The target was U6 snRNA-associated Sm-like protein LSm8.

Target sequence: MSQLQSYVGKKILAVTNDGRILVGILCGLDQTTNIIMQNCQERIFSEDEGVEVVDLGLYLIRGDNIAIIGLLDEKEDAELDLENIQAAPLLALKH

Starting nanobody, numbered sequentially along the chain: QVQLVESGGGLVQAGGSLRLSCAASGRTSDVIGMGWFRQAQGKEREFVATIIRIGDLTYYTNSVKGRFTISRDDATNTVYLQMNSLKPEDTAIYYCAAIDFTADTPITQPHEDAYWGQGTQVTVSS

Modelled complex:
Amino acid sequence: MSQLQSYVGKKILAVTNDGRILVGILCGLDQTTNIIMQNCQERIFSEDEGVEVVDLGLYLIRGDNIAIIGLLDEKEDAELDLENIQAAPLLALKH
Amino acid sequence: QVQLVESGGGLVQAGGSLRLSCAASGRTSDVIGMGWFRQAQGKEREFVATIIRIGDLTYYTNSVKGRFTISRDDATNTVYLQMNSLKPEDTAIYYCAAIDFTADTPITQPHEDAYWGQGTQVTVSS
């Protein structure tokens, strides 16, 4: 639990079990890893358009729906040209 | 099922104070947060403040920061909104809302899966 607590106040990237990519500031968490993100944005990938960014505001993610979570390197993220990234969404690659 | 009952609304002069209460009853064990939205005449319902168990978080819309304080009494399942330094633009129907663990949730957006009270009118005269 302690490593994730150290991310509180920092910008994170979370990937959900159903393939959603969420970026925002970690505001809180509990012992089952339910988290609250502030200024949360969903980044929606598609093969035929650039990345769509949807603002979600203050957002709860259930701990059992988190597949990946980590610190976002803000410098590298700022260098991404989201309008020109085209990729299949993670959900479209199901087994 | 969760039922929410608001109280404490009324008429107050600008600069005054009111304290709203929202009592929750029913299956409250899965409620992870409670908060307040408001709707002025002719406008959409907008977020005001929330108090969330996860991380002991309180969160406010910018226009009320420093003037409004949200708090919770776990013994009575009641959430309070202390509204100080009221302005005419705070005039609205104030709705209590409750959020449970059933899904990932946009906390500051009104949505139909939340539990809602019937509302209490706050009128601030100049």
């Amino acid at each position: 639990m302690s490593q994730l607590q150290s991310y509180v106040g920092k910008k994170i990237l979370a990937v959900t079990n159903d393939g959603r990519i969420l970026v925002g500031i970690l505001c809180g968490l509990d012992q089952t890893t339910n988290i609250i993100m502030q200024n949360c944005q969903e980044r929606i990938f598609s093969e035929d358009e650039g990345v769509e960014v949807v603002d979600l505001g203050l957002y709860l993610i259930r701990g059992d729906n988190i597949a990946i979570i980590g610190l976002l390197d803000e410098k590298e993220d700022a260098e991404l040209d989201l309008e020109n990234i085209q990729a299949a969404p993670l959900l479209a690659l199901k087994h | 099922q969760v039922q929410l009952v608001e109280s404490g609304g009324g008429l107050v002069q600008a600069g005054g104070s009111l304290r709203l209460s929202c009592a929750a009853s029913g299956r409250t064990s899965d409620v992870i947060g409670m908060g307040w939205f408001r709707q002025a005449q002719g406008k959409e319902r907008e977020f005001v403040a929330t108090i969330i168990r996860i991380g002991d978080l309180t969160y406010y819309t910018n226009s009320v920061k420093g003037r409004f304080t949200i708090s919770r009494d776990d013994a009575t399942n009641t959430v309070y909104l202390q509204m100080n330094s009221l302005k005419p633009e705070d005039t609205a129907i104030y709705y209590c809302a409750a959020i449970d663990f059933t899904a990932d949730t946009p906390i500051t957006q009104p949505h139909e899966d939340a539990y809602w009270g019937q509302g209490t009118q706050v009128t601030v005269s100049s």

All structures and binding effects described here were predicted by computation, and none was measured.

Trial 1 applied F101L/D104G/P106I/T108D to CDR3 of the starting nanobody. F101 lay against target N34 and bonded through its backbone to R62. D104 touched target Y59 and I61 and hydrogen-bonded to N65 and the R62 backbone, while P106 met target Y59 and T108 held L58. The set was predicted to be deleterious. L101 added contact with target L60 and R62, and I106 and D108 kept their partners, but G104 merely grazed L60. Losing the aspartate's hydrogen bonds was the likeliest cost.

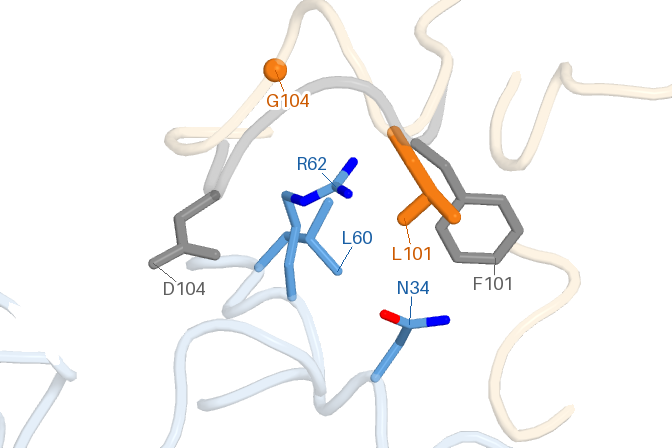
D104G and F101L near target N34, L60 and R62, with old side chains gray, new ones orange and target residues blue. Here and below, any dashes link polar atoms that lie close in one sampled model; the text goes by what most predictions agree on, which may be fewer bonds.

Trial 2 tested I32V in CDR1, where the isoleucine rested on target L60. The substitution was predicted to be neutral, and the starting design remained the incumbent. Valine, one carbon smaller, scarcely reached L60, which suggested that close packing here contributed little.

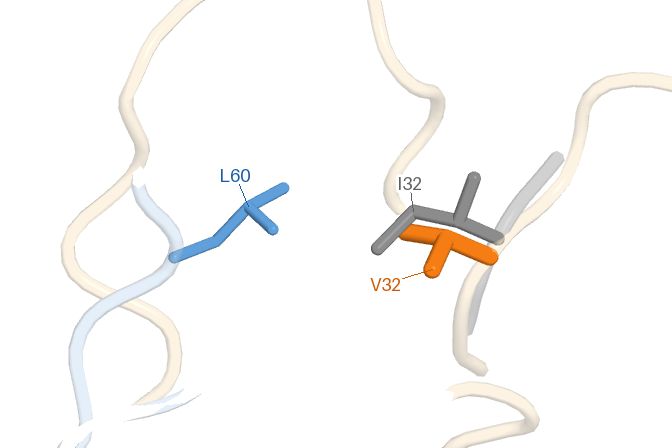
I32V beside target L60.

Trial 3 combined I32Y/G55Y/Y59S. Binder I32 contacted target L60; in CDR2, G55 skimmed target G28 and L29, and binder Y59 leaned on target Q38 and L58. Predicted binding diminished sharply. The variant could not be placed reliably on the target, so its contacts were unknown. Crowding by the new tyrosines and loss of the old aromatic ring were both plausible causes.

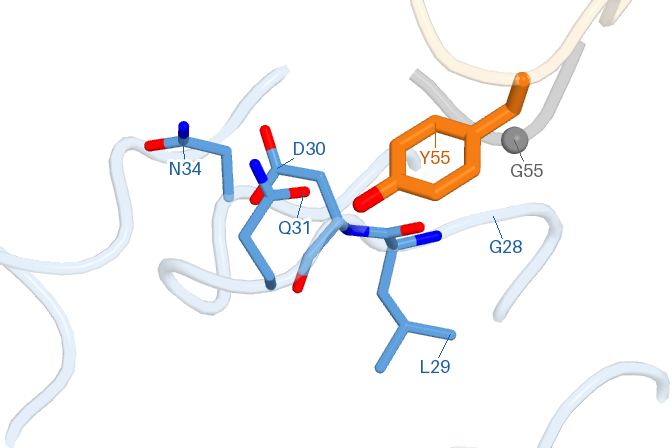
G55Y overlaid on the earlier pose, near target G28, L29, D30 and N34.

Trial 4 made T102R/P106I/Q109K in CDR3. T102 brushed target R62, P106 sat against target Y59, and Q109 hydrogen-bonded to the backbone of target L56. Together they were predicted to boost binding, and the variant became the incumbent. I106 spanned target L56 and Y59, whereas R102 stayed peripheral and K109 found no lasting partner. Wider hydrophobic coverage by the isoleucine may have helped, though its effect was not isolated.

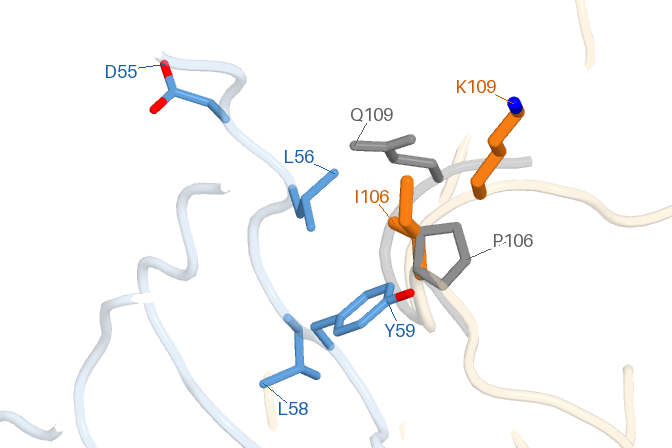
P106I and Q109K with target D55, L56, L58 and Y59.

Trial 5 introduced D100K/T105I/T108K. D100 hardly touched target L60, T105 packed against L60 and paired with it backbone to backbone, and T108 contacted target L58. The result was predicted to be strongly deleterious. K100 had no stable contact and binder L57 lost target L58, yet I105 and K108 kept their partners and binder D104 gained a salt bridge to target R20. These shifts did not explain so large a loss; added positive charge or an altered loop shape might have contributed.

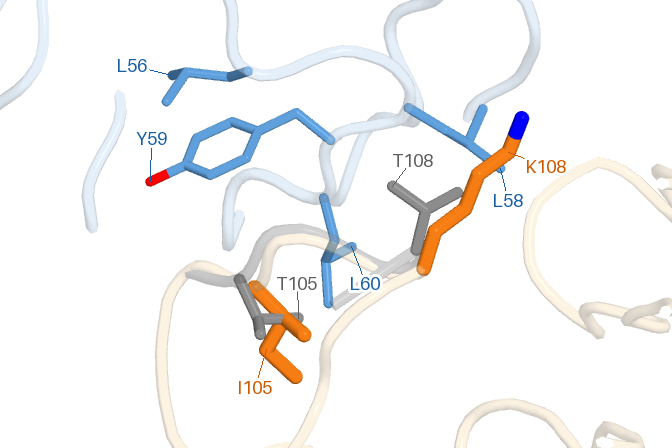
T105I and T108K along target L56, L58, Y59 and L60.

In trial 6 the only substitution was F101N, replacing the residue that packed on target N34 and bonded through its backbone to R62. This was predicted to be beneficial, and N101 joined the incumbent. Asparagine kept the backbone bond but gave up the packing. The aromatic ring was evidently dispensable, and perhaps too bulky for this spot.

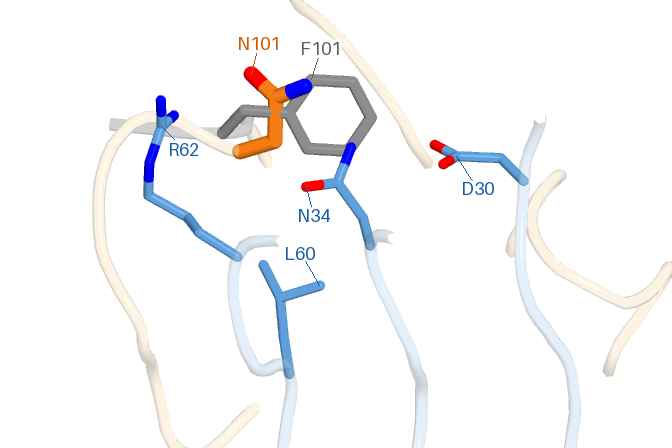
F101N among target D30, N34, L60 and R62.

Trial 7 tried I32V/N101F/T105V/I107L. Binder I32 and T105 both touched target L60, and N101 bonded to target R62. I107 lay among target I36, L58 and L60, its backbone paired with that of L58. The combination was predicted to diminish binding. V32, V105 and L107 preserved their contacts, while F101 met target N34 and L60 without the R62 bond. Reversing the previous gain probably accounted for part of the decline.

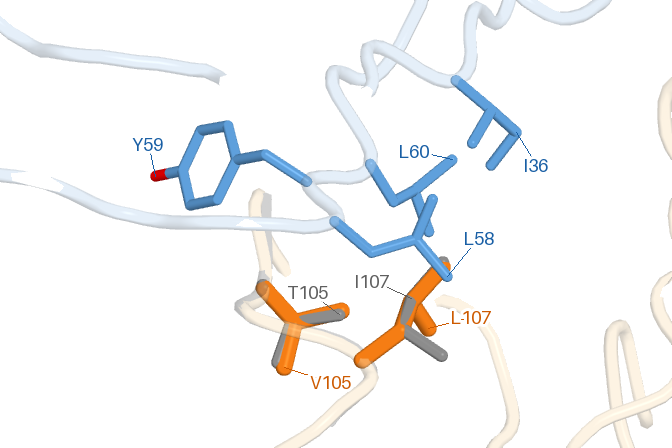
I107L and T105V against target I36, L58, Y59 and L60.

Trial 8 changed consecutive CDR3 residues with A103P/D104G/T105V. A103 grazed target L60 and R62, D104 hydrogen-bonded to target R62 and N65 while touching Y59 and I61, and T105 paired with target L60. A large loss of binding was predicted. P103 packed on R62 and V105 kept the backbone pairing, but G104 made only glancing contacts. As in trial 1, glycine removed a polar anchor, and it may also have loosened the loop.

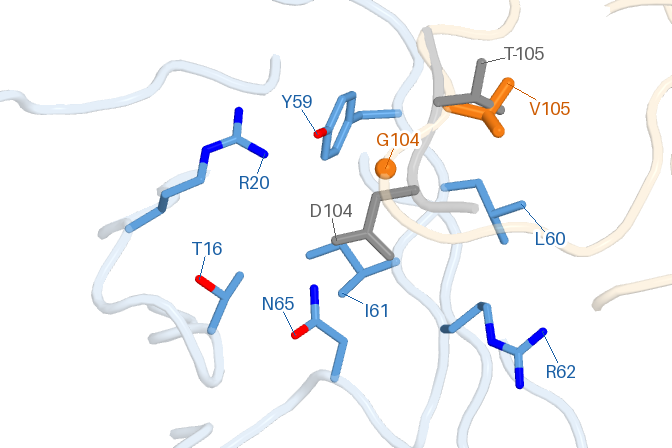
D104G and T105V near target R20, Y59, L60, I61, R62 and N65.

Trial 9 spread L57E/Y59F/D104S/I107T over CDR2 and CDR3. Binder L57 touched target C27 and L58, binder Y59 touched target Q38 and L58, D104 bonded to target R62 and N65, and I107 covered target I36, L58 and L60. These substitutions were predicted to be highly deleterious, and no dependable binding geometry emerged. Putting charged or polar groups against a hydrophobic patch, while also removing the aspartate, could have weakened separate parts of the interface at once.

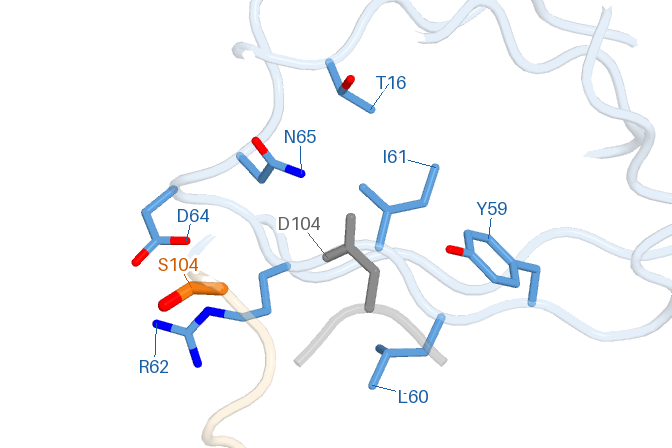
D104S overlaid on the earlier pose, near target Y59, I61, R62 and N65.

Trial 10 examined G55E/L57F/D104K/T108M. Binder G55 lay just within reach of target C27, G28 and L29; binder L57 and T108 both met target L58; and D104 made its bonds to target R62 and N65. Binding was predicted to fall steeply. With the docking uncertain, no new contacts could be assigned. One suspect was the charge reversal at 104, which would put lysine near target R20 and R62.

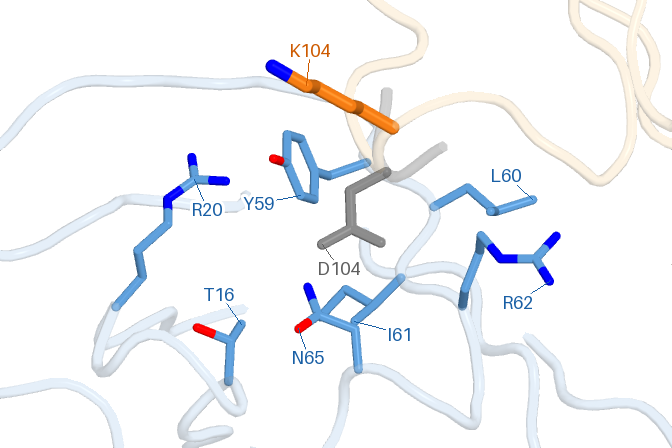
D104K with target R20, Y59, I61, R62 and N65.

Trial 11 tested A103P by itself, at a position that only brushed target L60 and R62. The proline was predicted to be deleterious. It packed on R62, and binder D104 gained a salt bridge to target R20 but lost its bond to the R62 backbone. Binder L57 also left target L58. Proline restricts backbone geometry, and with these neighbors it may have shifted the loop unfavorably.

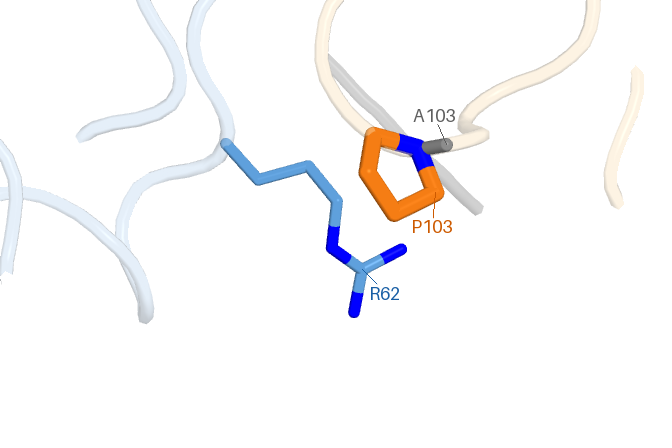
A103P next to target R62.

Trial 12 brought in G55F/D100Y/D104V/T105M. Binder G55 skirted target C27 to L29, D100 lightly touched target L60, D104 bonded to target R62 and N65, and T105 paired with L60. The prediction was for greatly diminished binding. No trustworthy complex was obtained. Valine could not supply the aspartate's side-chain hydrogen bonds, and the larger residues elsewhere may not have fitted.

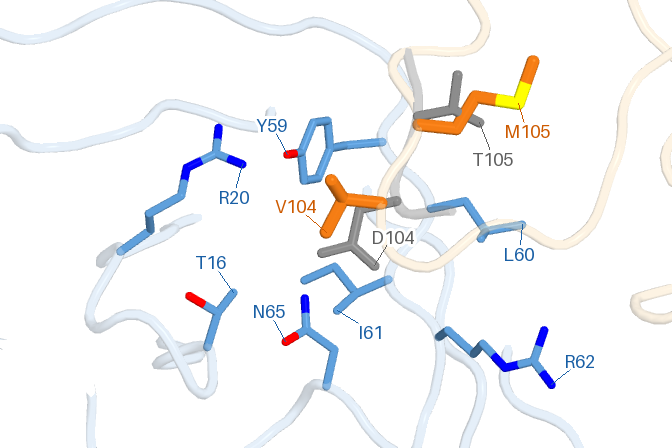
D104V and T105M near target R20, Y59, L60, R62 and N65.

Trial 13 consisted of I54V/N101P/I106V/I107V. In CDR2, I54 contacted target G28, L29, D30 and I36. N101 bonded to target R62, I106 touched target L56 and Y59, and I107 reached target I36, L58 and L60. This set was predicted to be strongly deleterious. V54 traded G28 for N34 and I35, P101 and V106 kept their partners, and V107 retained only L58. Thinner hydrophobic packing or a loop constrained by proline could have been responsible, but the trial could not separate them.

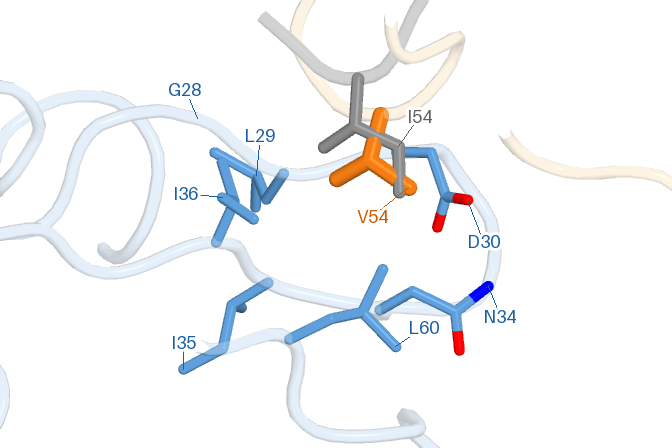
I54V among target G28, L29, D30, N34, I35 and I36.

Trial 14 joined A103P/T105V/T108D. A103 sat at the edge of target L60 and R62, T105 paired with L60, and T108 rested on target L58. The substitutions were predicted to diminish binding severely. Yet P103 formed a backbone bond with R62 and touched N65, V105 kept its pairing, and D108 bonded to the L58 backbone. The contacts offered little explanation, although valine lacks the threonine hydroxyl, which might have supported the loop's shape.

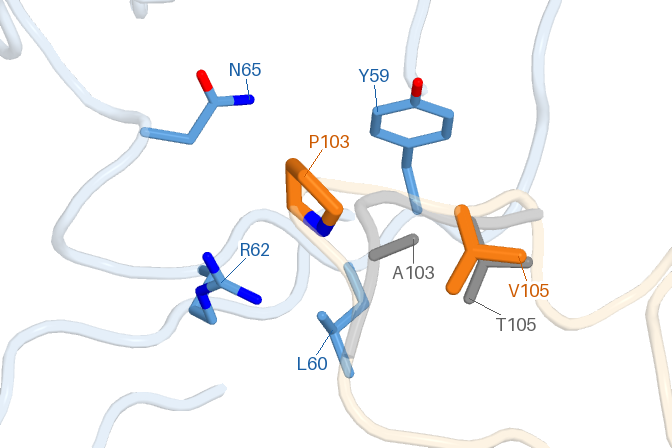
T105V and A103P beside target Y59, L60, R62 and N65.

Trial 15 assembled G33A/N101L/A103P/T108D. G33, in CDR1, had no consistent target contact; N101 bonded to target R62, A103 grazed target L60 and R62, and T108 touched target L58. The combination was predicted to be beneficial and became the incumbent. A33 stayed clear of the target, while L101 packed on N34, L60 and R62. P103 made backbone hydrogen bonds with target R62 and N65, and D108 bonded to the L58 backbone.

The proline's effect thus appeared to depend on its neighbors. Relative to trial 14, this variant kept T105 and added A33 and L101, and any of those differences might have let the loop settle better.

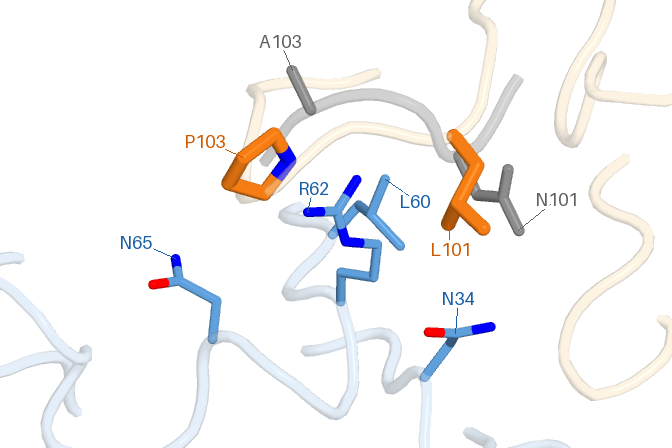
A103P and N101L with target N34, L60, R62 and N65.

Trial 16 applied I32D/Y59L/D104R/T105I. Binder I32 and T105 contacted target L60, and binder Y59 touched target C27 and L58. D104 now formed a salt bridge with target R20 and hydrogen bonds with target Y59 and N65. A strongly deleterious effect was predicted, and the binder's placement was unresolved. Arginine at 104 would probably repel R20, and aspartate at 32 would set a charge against a leucine.

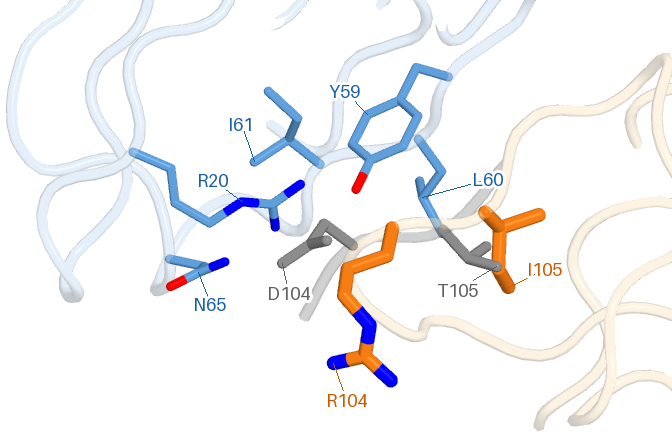
D104R and T105I overlaid on the earlier pose, near target R20, Y59, L60 and N65.

Trial 17 made R102G/I106Y/I107T. R102 skimmed target L60 and R62, I106 packed on target L56 and Y59, and I107 packed and paired with target L58. Predicted binding dropped substantially, with no credible pose to inspect. A more flexible loop, an oversized residue at 106 or a polar one at 107 could each have disturbed the fit.

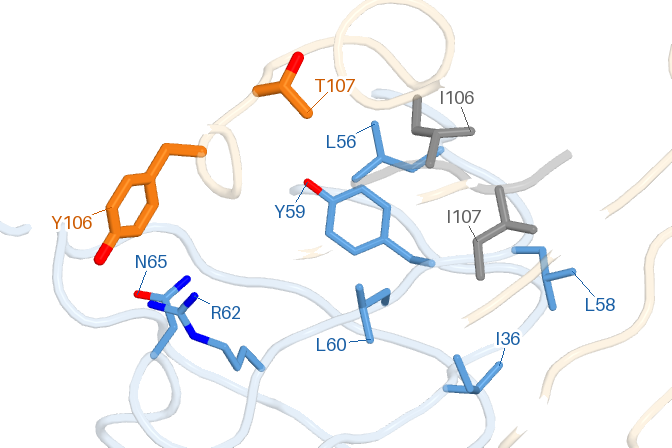
I106Y and I107T overlaid on the earlier pose, near target I36, L56, L58, Y59 and L60.

The best design came from trial 15 and carried G33A/F101L/T102R/A103P/P106I/T108D/Q109K. Its modelled interface was confident, and it was predicted to bind far better than the starting nanobody.

Final sequence: QVQLVESGGGLVQAGGSLRLSCAASGRTSDVIAMGWFRQAQGKEREFVATIIRIGDLTYYTNSVKGRFTISRDDATNTVYLQMNSLKPEDTAIYYCAAIDLRPDTIIDKPHEDAYWGQGTQVTVSS

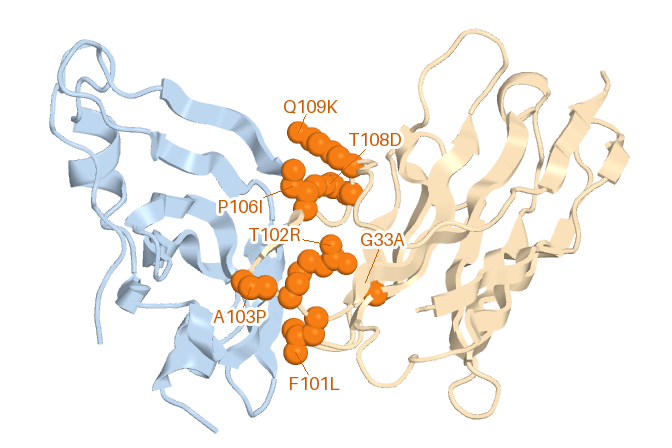
The final complex, with the target pale blue, the binder pale orange and side chains that differ from the start as orange spheres.

The predictions favored a CDR3 lying along the target from L56 to N65, with backbone pairing from binder 103, 105 and 107 to target R62, L60 and L58. They favored aspartate at binder 104, facing target R20, Y59 and N65, and threonine at 105. Every variant replacing either fared worse, though neither was changed alone. The final design contained all of trial 1's substitutions except D104G, which further implicated the aspartate.

Hydrophobic side chains carried much of the remaining interface: binder I106 and I107 on target L56, Y59 and L58, and binder I52, I54, L57 and Y59 over the patch around target C27, L29, I36 and L58. Binder 32 tolerated isoleucine or valine. At 101, asparagine was preferred to phenylalanine, and leucine served in the best combination, alongside P103 and D108.

On the evidence of combined substitutions, the predictions argued against positive charge at binder 104, large residues in place of binder G55, and polar replacements at 57 or 107. Proline at 103 was unfavorable alone and was best retained together with the residues that accompanied it in the final design.